Interviewer: The target is a 3'-5' exonuclease from Bacteroidota: MKTLTSEQQVLFDTETAGLAHGYYNVSDEFLRTQGFEMVRYHELANLRGDEAELEVYEDGKGLKIVKLCVTQVTASEGDLLHISCYFTPELLPLIEKEISKYTDQ

The starting design is a 92-residue minibinder: MTRREQAYADARNLYTLADNFVHQVKRELGIRAAIEIFIRIPDDLDAPFEVQLVDEQGRVASFFVPDAANPDEAELRREIRRALLELRRMAQ

Modelled complex:
């Protein structure tokens, strides 16, 4: 969902520049065990009651993960949570390995 | 931590599990279509959370998770497989 102002869109584009986008989400445990820490946090849009947050993680060695967390407030059915993950492309093999731990379990 | 704050934490954990299983089951089934995931946190926090899978055409297949704090992972994976197959049938 694009609810960003032009300024917020530039911020999002800056933080995600050069990052791969995928459906691979990563757990807080994965972030911790791989040495990632939140180095920036941005509150983006609050249009029509929606909240959007960028959580920026770095490992201190040049690798980056950005989560876009969107919570859509609905009038009568509760809140809808959606997360998009952007990451330094060289992390893809590591993320794939982490995801494979959940096969057939 | 408030009940609502805990519910958001549970929803984030559930999203992560669901995303992992969607990725895995898509690979098993040969599904290439992009699938978006939404977690509904009900206003009544004693009610079950809902997992919604949405395809590129906006079709929705969903199911409820009775205990988002401690989801049954085998059941979650089975429901995701069923939902992905339902979306594929609707697309044909």
């Amino acid at each position: 969902m694009k609810t960003l102002t032009s300024e917020q869109q530039v911020l999002f584009d800056t933080e995600t520049a050069g990052l791969a986008h995928g459906y691979y989400n990563v757990s807080d445990e994965f972030l911790r065990t791989q040495g990632f820490e939140m180095v920036r946090y941005h509150e983006l849009a609050n249009l029509r009651g929606d909240e959007a947050e960028l959580e920026v993680y770095e490992d201190g060695k040049g690798l980056k993960i950005v989560k876009l967390c969107v919570t859509q407030v609905t009038a009568s059915e509760g809140d809808l949570l959606h997360i998009s993950c952007y990451f330094t492309p060289e992390l893809l093999p590591l993320i794939e390995k982490e995801i494979s731990k959940y096969t057939d379990q | 931590m408030t009940r609502r704050e805990q519910a958001y934490a549970d929803a984030r954990n559930l999203y992560t599990l669901a995303d992992n299983f969607v990725h895995q089951v898509k690979r098993e089934l040969g599904i290439r279509a992009a699938i978006e995931i939404f977690i509904r946190i009900p206003d009544d926090l004693d009610a079950p959370f809902e997992v919604q899978l949405v395809d590129e055409q906006g079709r929705v297949a969903s199911f409820f998770v009775p205990d988002a704090a401690n989801p049954d992972e085998a059941e979650l994976r089975r429901e995701i497989r069923r939902a992905l197959l339902e979306l594929r049938r609707m697309a044909q």

How does it sit?

Designer: Every structure and outcome here is computed, not measured. The binder's first helix lies across the target's sheet, its Asn25 loop and its Ile99 helix. In the binder's first strand, Ile39 and Ile41 form backbone hydrogen bonds with target Leu81 and Asp79. Each mutant is compared with the template, the best design so far.

Interviewer: What does phenylalanine in place of Ile35 do?

Designer: The rank is about unchanged. This loop isoleucine only grazes target Tyr23, and phenylalanine finds no lasting partner, so there seems little to lose.

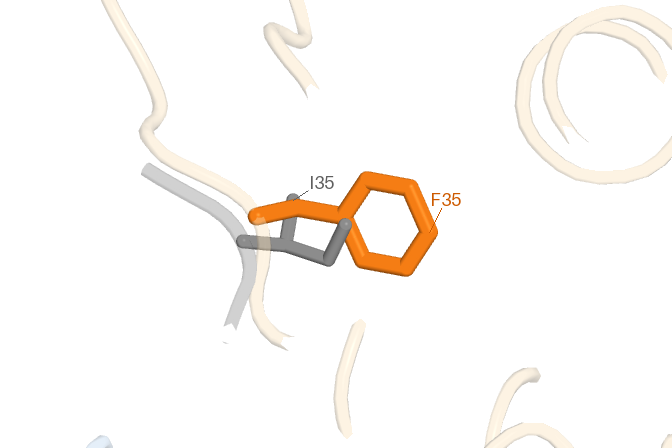
Phenylalanine in place of Ile35, old side chain gray and new orange, with no target residue (otherwise blue) near enough to draw. The close-ups each come from a single predicted structure, whose polar contacts are dashed; the text counts only contacts that most of the models share.

Interviewer: And arginine in place of Ile39?

Designer: It ranks far lower. Isoleucine pairs its backbone with target Leu81, whereas the mutant cannot be placed reliably. A charged side chain may unsettle the strand.

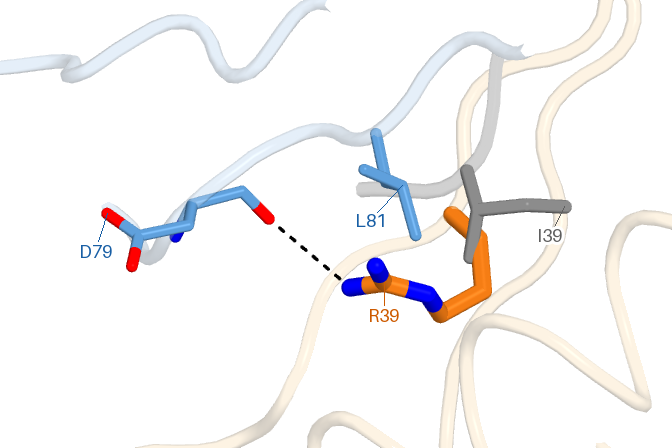
Arginine in place of Ile39, with target Asp79 and Leu81.

Interviewer: Isoleucine in place of Phe38?

Designer: Predicted affinity is similar. This strand position loses target His82 but still rests against Leu80, suggesting that a smaller hydrophobic group suffices.

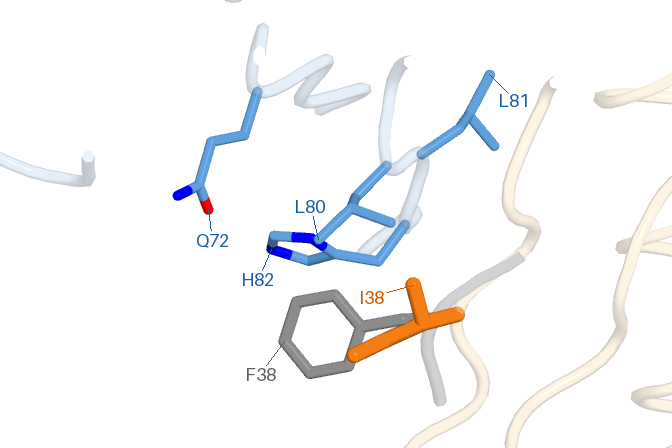
Isoleucine in place of Phe38, with target Leu80 and His82.

Interviewer: Phenylalanine in place of Tyr8, with leucine in place of Arg12?

Designer: The pair is predicted to impair binding severely. It removes the helix groups that hydrogen-bond to target Asp79 and form a salt bridge with Glu55. No dependable arrangement emerges, and neither mutation can be blamed alone.

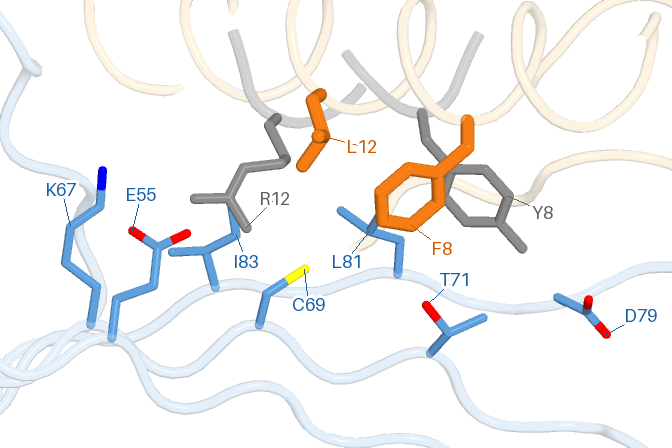
Phenylalanine in place of Tyr8 and leucine in place of Arg12, with target Glu55 and Asp79.

Interviewer: What about arginine in place of His23?

Designer: The modelled interaction gets weaker. Both residues reach from the helix to target Tyr24 and Ile99, and arginine adds a hydrogen bond to target Tyr23's backbone. Binder Asp19 loses its packing against target Asn25, but the contacts offer no clear explanation.

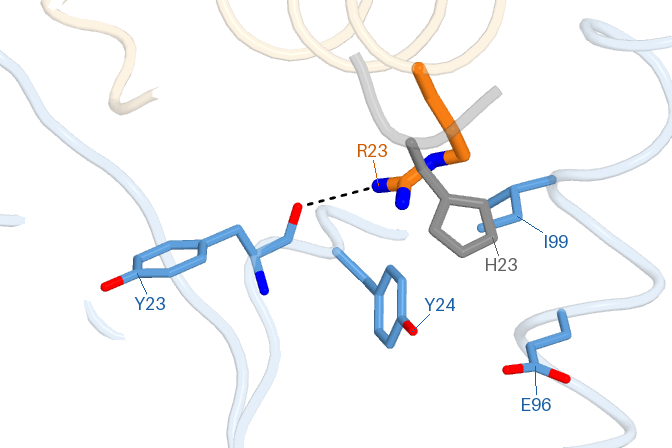
Arginine in place of His23, with target Tyr23, Tyr24 and Ile99.

Interviewer: Tryptophan in place of Arg27?

Designer: It ranks about level. The helix gives up a salt bridge to target Glu96 and tryptophan makes no stable contact, so that bridge looks dispensable.

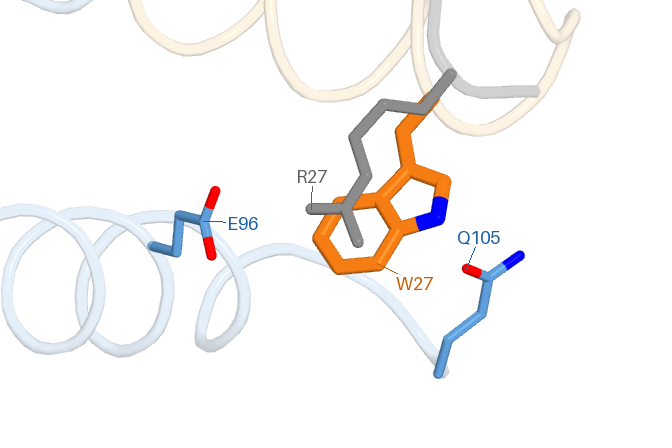
Tryptophan in place of Arg27, with target Glu96 and Gln105.

Interviewer: Alanine in place of Arg12, plus methionine in place of Arg40?

Designer: This mutant is predicted to bind worse. Salt bridges to target Glu55 and Glu77 disappear. Alanine hardly reaches the target, while methionine lies along its Gly78, Asp79 and Leu80. Lost charge pairing at either site could be responsible.

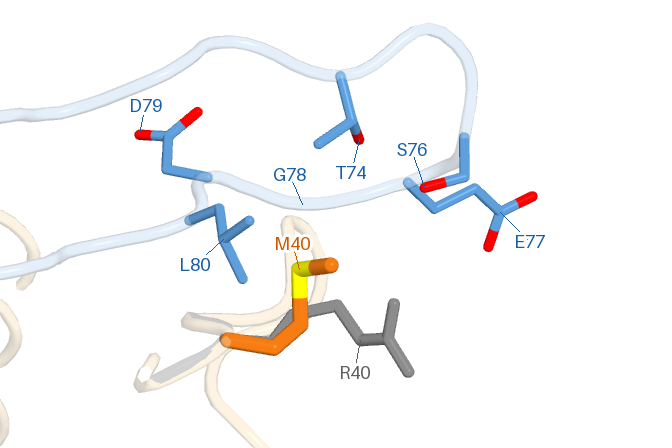
Methionine in place of Arg40, with target Glu77, Gly78, Asp79 and Leu80.

Interviewer: Histidine in place of Tyr15, with lysine in place of Asp43?

Designer: That ranks higher and becomes the template. On the helix, histidine keeps tyrosine's contacts with target His82 and Ile83, including the hydrogen bond to Ile83's backbone, and trades Asn25 for Leu81. In the loop, lysine settles against target Ser76, which aspartate only brushed. The smaller ring may fit better, or positive charge may suit nearby target Glu77; the effects are not separated.

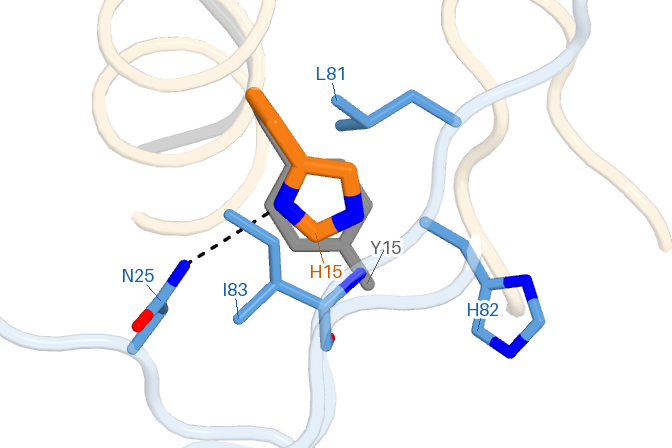
Histidine in place of Tyr15, with target Asn25, Leu81, His82 and Ile83.

Interviewer: Isoleucine in place of His15, and asparagine in place of Thr16?

Designer: Predicted affinity is lower. Isoleucine cannot hydrogen-bond to target Ile83 and also loses His82. Asparagine retains threonine's hydrogen bond to target Asn25 but not its packing along that loop. Either loss could matter.

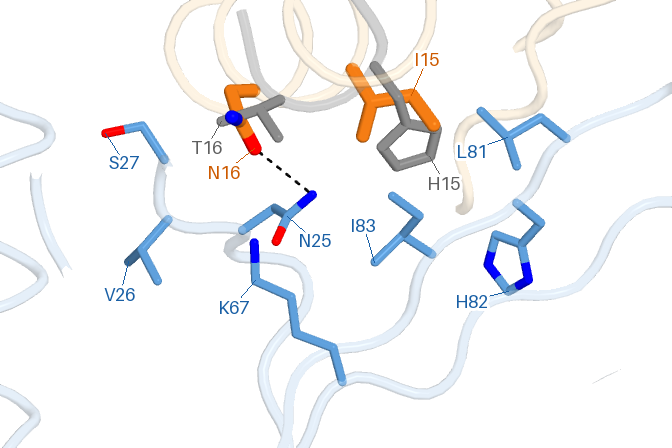
Isoleucine in place of His15 and asparagine in place of Thr16, with target Asn25, His82 and Ile83.

Interviewer: Arginine in place of Asn20, alongside valine in place of Ile37?

Designer: The modelled interaction is much the same. Helix position 20 exchanges target Ile99 for Tyr102 and a salt bridge with Glu98, while strand position 37 stays marginal. Binder His15 loses some packing, perhaps offsetting the bridge.

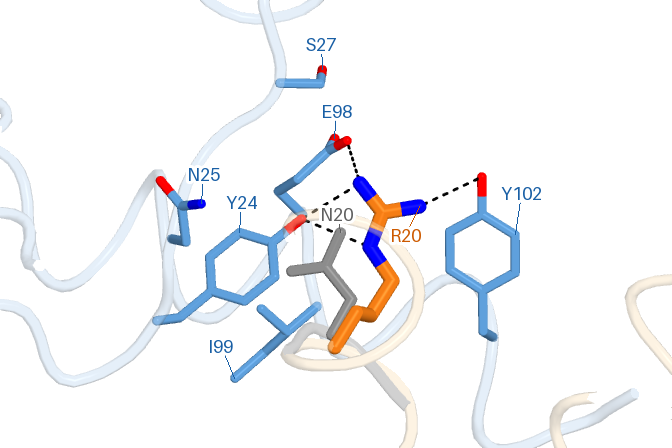
Arginine in place of Asn20, with target Glu98, Ile99 and Tyr102.

Interviewer: Arginine in place of Ile39, now with leucine in place of Lys43?

Designer: Together they rank lower. Arginine preserves the pairing with target Leu81, and leucine spreads from target Ser76 onto Ala75 and Gly78. However, binder His15 loses its hydrogen bond to target Ile83 and its contacts with Leu81 and His82, which may outweigh the additions.

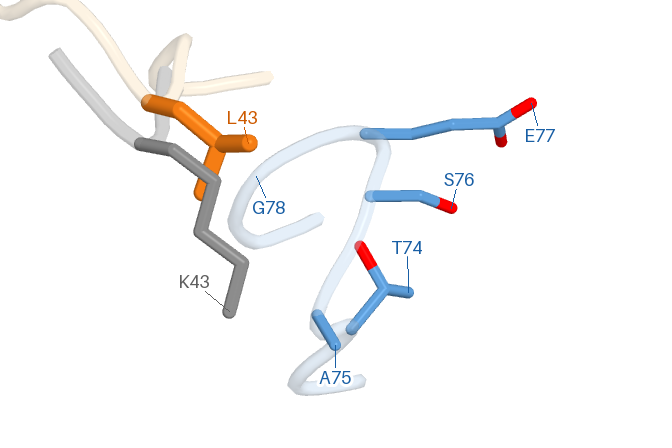
Leucine in place of Lys43, with target Ala75, Ser76 and Gly78.

Interviewer: Valine in place of Ala11, and methionine in place of Ala34?

Designer: Predicted affinity hardly moves. On the helix, valine meets target Leu81 more fully; in the loop, methionine leans on target Tyr23 as alanine did. The extra bulk brings no evident benefit.

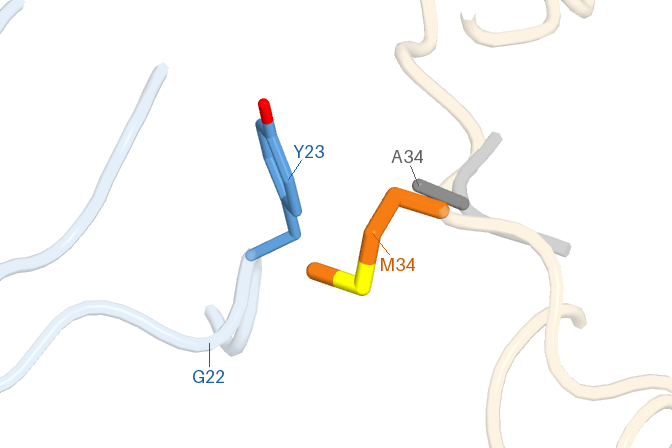
Methionine in place of Ala34, with target Gly22 and Tyr23.

Interviewer: Asparagine in place of Arg27?

Designer: The rank holds roughly steady. In this template arginine merely skims target Ser100, so little is lost when the shorter asparagine finds no partner.

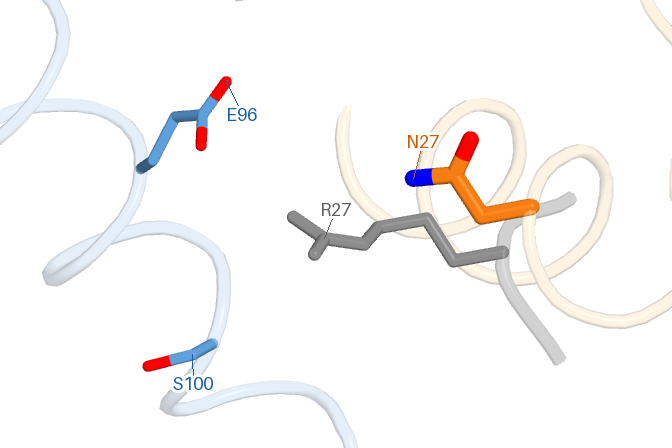
Asparagine in place of Arg27, with target Glu96 and Ser100.

Interviewer: Serine in place of Pro42?

Designer: It is predicted to bind about equally well. This loop position seems peripheral: proline scarcely meets target Gly78, and serine has no persistent contact.

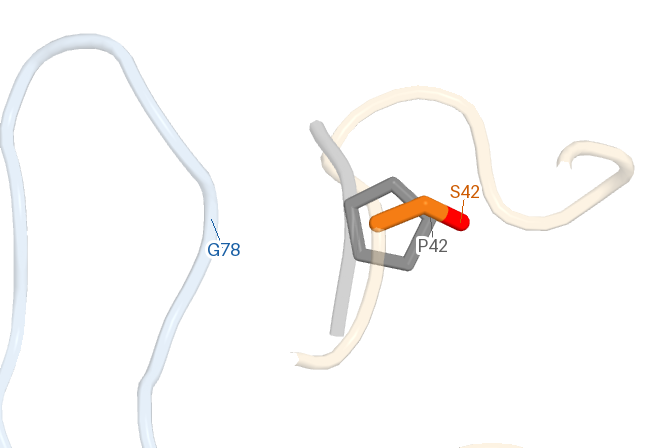
Serine in place of Pro42, with target Gly78.

Interviewer: How about leucine in place of Thr16?

Designer: It is predicted to improve binding, and is carried forward. Leucine gives up the hydrogen bond to target Asn25 but still covers Asn25, Val26 and Ser27. Since the asparagine mutant kept that bond and lost the packing, covering this loop probably matters more.

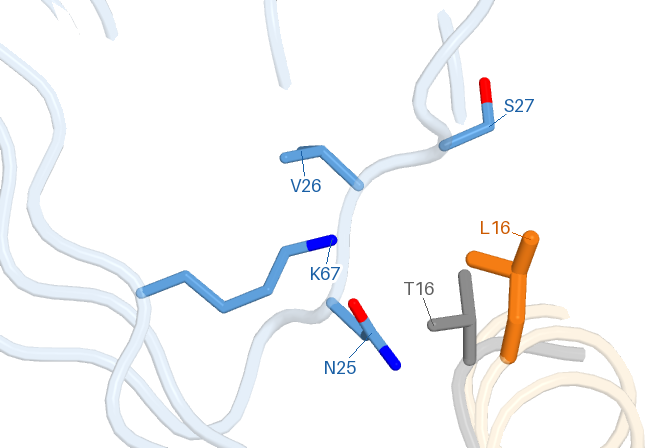
Leucine in place of Thr16, with target Asn25, Val26 and Ser27.

Interviewer: Threonine in place of Asp19?

Designer: The modelled interaction gets stronger, making this the template. The helix position stays against target Tyr24 and Asn25, though its hydrogen bond to Asn25's backbone goes. A neutral side chain may be easier to shield from water than a carboxylate. Binder Arg27 also gains links to target Glu96 and Ser100.

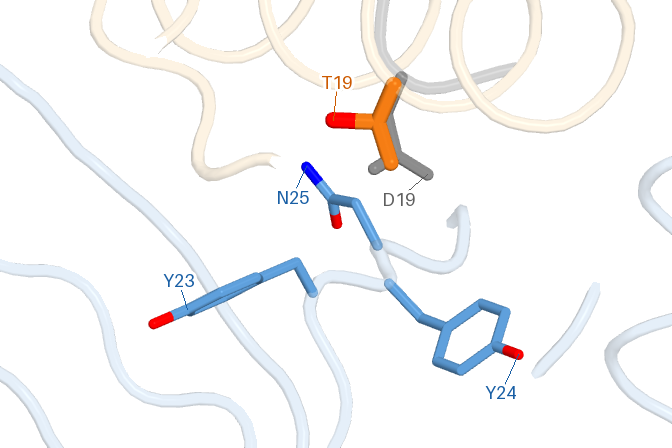
Threonine in place of Asp19, with target Tyr24 and Asn25.

Interviewer: Tryptophan in place of His15?

Designer: Predicted affinity is far lower. The large ring reaches target Tyr23 and Tyr24 but loses His82 and histidine's hydrogen bonds to Asn25 and Ile83. Binder Leu16 and Thr19 also shed contacts with the target loop, which suggests crowding.

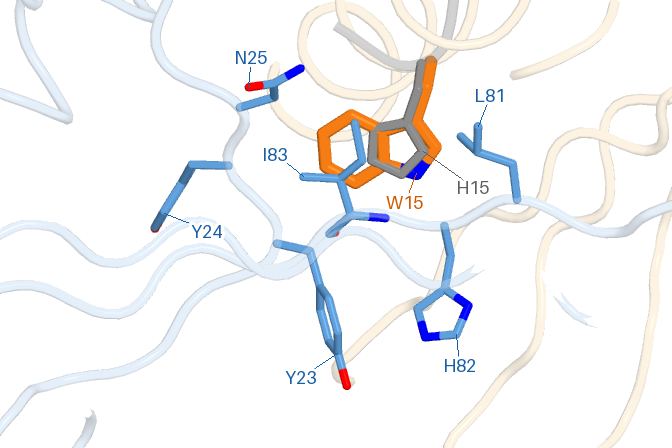
Tryptophan in place of His15, with target Tyr23, Tyr24, Asn25 and Ile83.

Interviewer: Lysine in place of Ile39?

Designer: It is predicted to bind much worse. The backbone pairing with target Leu81 survives, but binder His15 loses its hydrogen bond to target Asn25 and its packing against Leu81 and His82. As with arginine, a long, positive side chain may disturb this part of the interface.

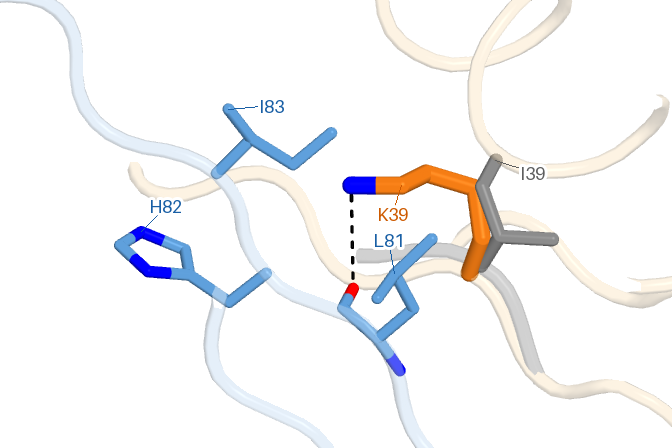
Lysine in place of Ile39, with target Leu81, His82 and Ile83.

Interviewer: Which design comes out best overall?

Designer: The one with histidine in place of Tyr15, leucine in place of Thr16, threonine in place of Asp19 and lysine in place of Asp43. It ranks far higher than the start, and its interface is confidently predicted.

Its sequence is: MTRREQAYADARNLHLLATNFVHQVKRELGIRAAIEIFIRIPKDLDAPFEVQLVDEQGRVASFFVPDAANPDEAELRREIRRALLELRRMAQ

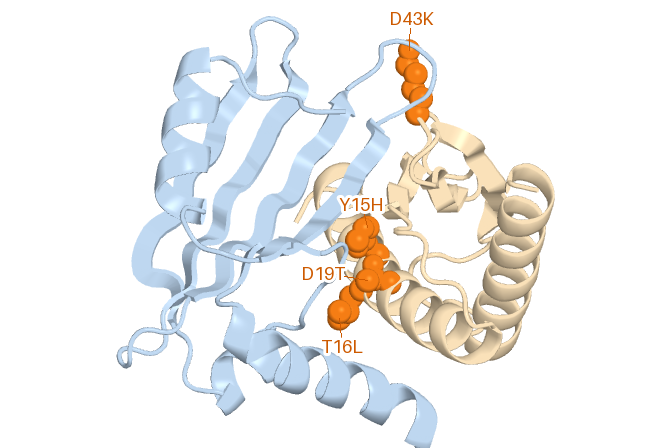
The final complex, target pale blue and binder pale orange, with side chains that differ from the start as orange spheres.

Interviewer: So what does this target want from a binder?

Designer: The predictions favor a strand paired with target Asp79 and Leu81, with isoleucine at binder position 39 and a hydrophobic residue at 38. On the helix, they favor a compact hydrogen-bonding ring at 15, leucine at 16 and neutral threonine at 19 against the target's Asn25 loop, and histidine over arginine at 23.

They also support keeping binder Tyr8, Lys43, and the arginines at 12 and 40 that face target glutamates, although that evidence comes from paired mutations. Binder positions 27, 35 and 42 appear tolerant. The clearest things to avoid are positive charge at 39, an oversized ring at 15, and removing the polar groups at 8 and 12 together.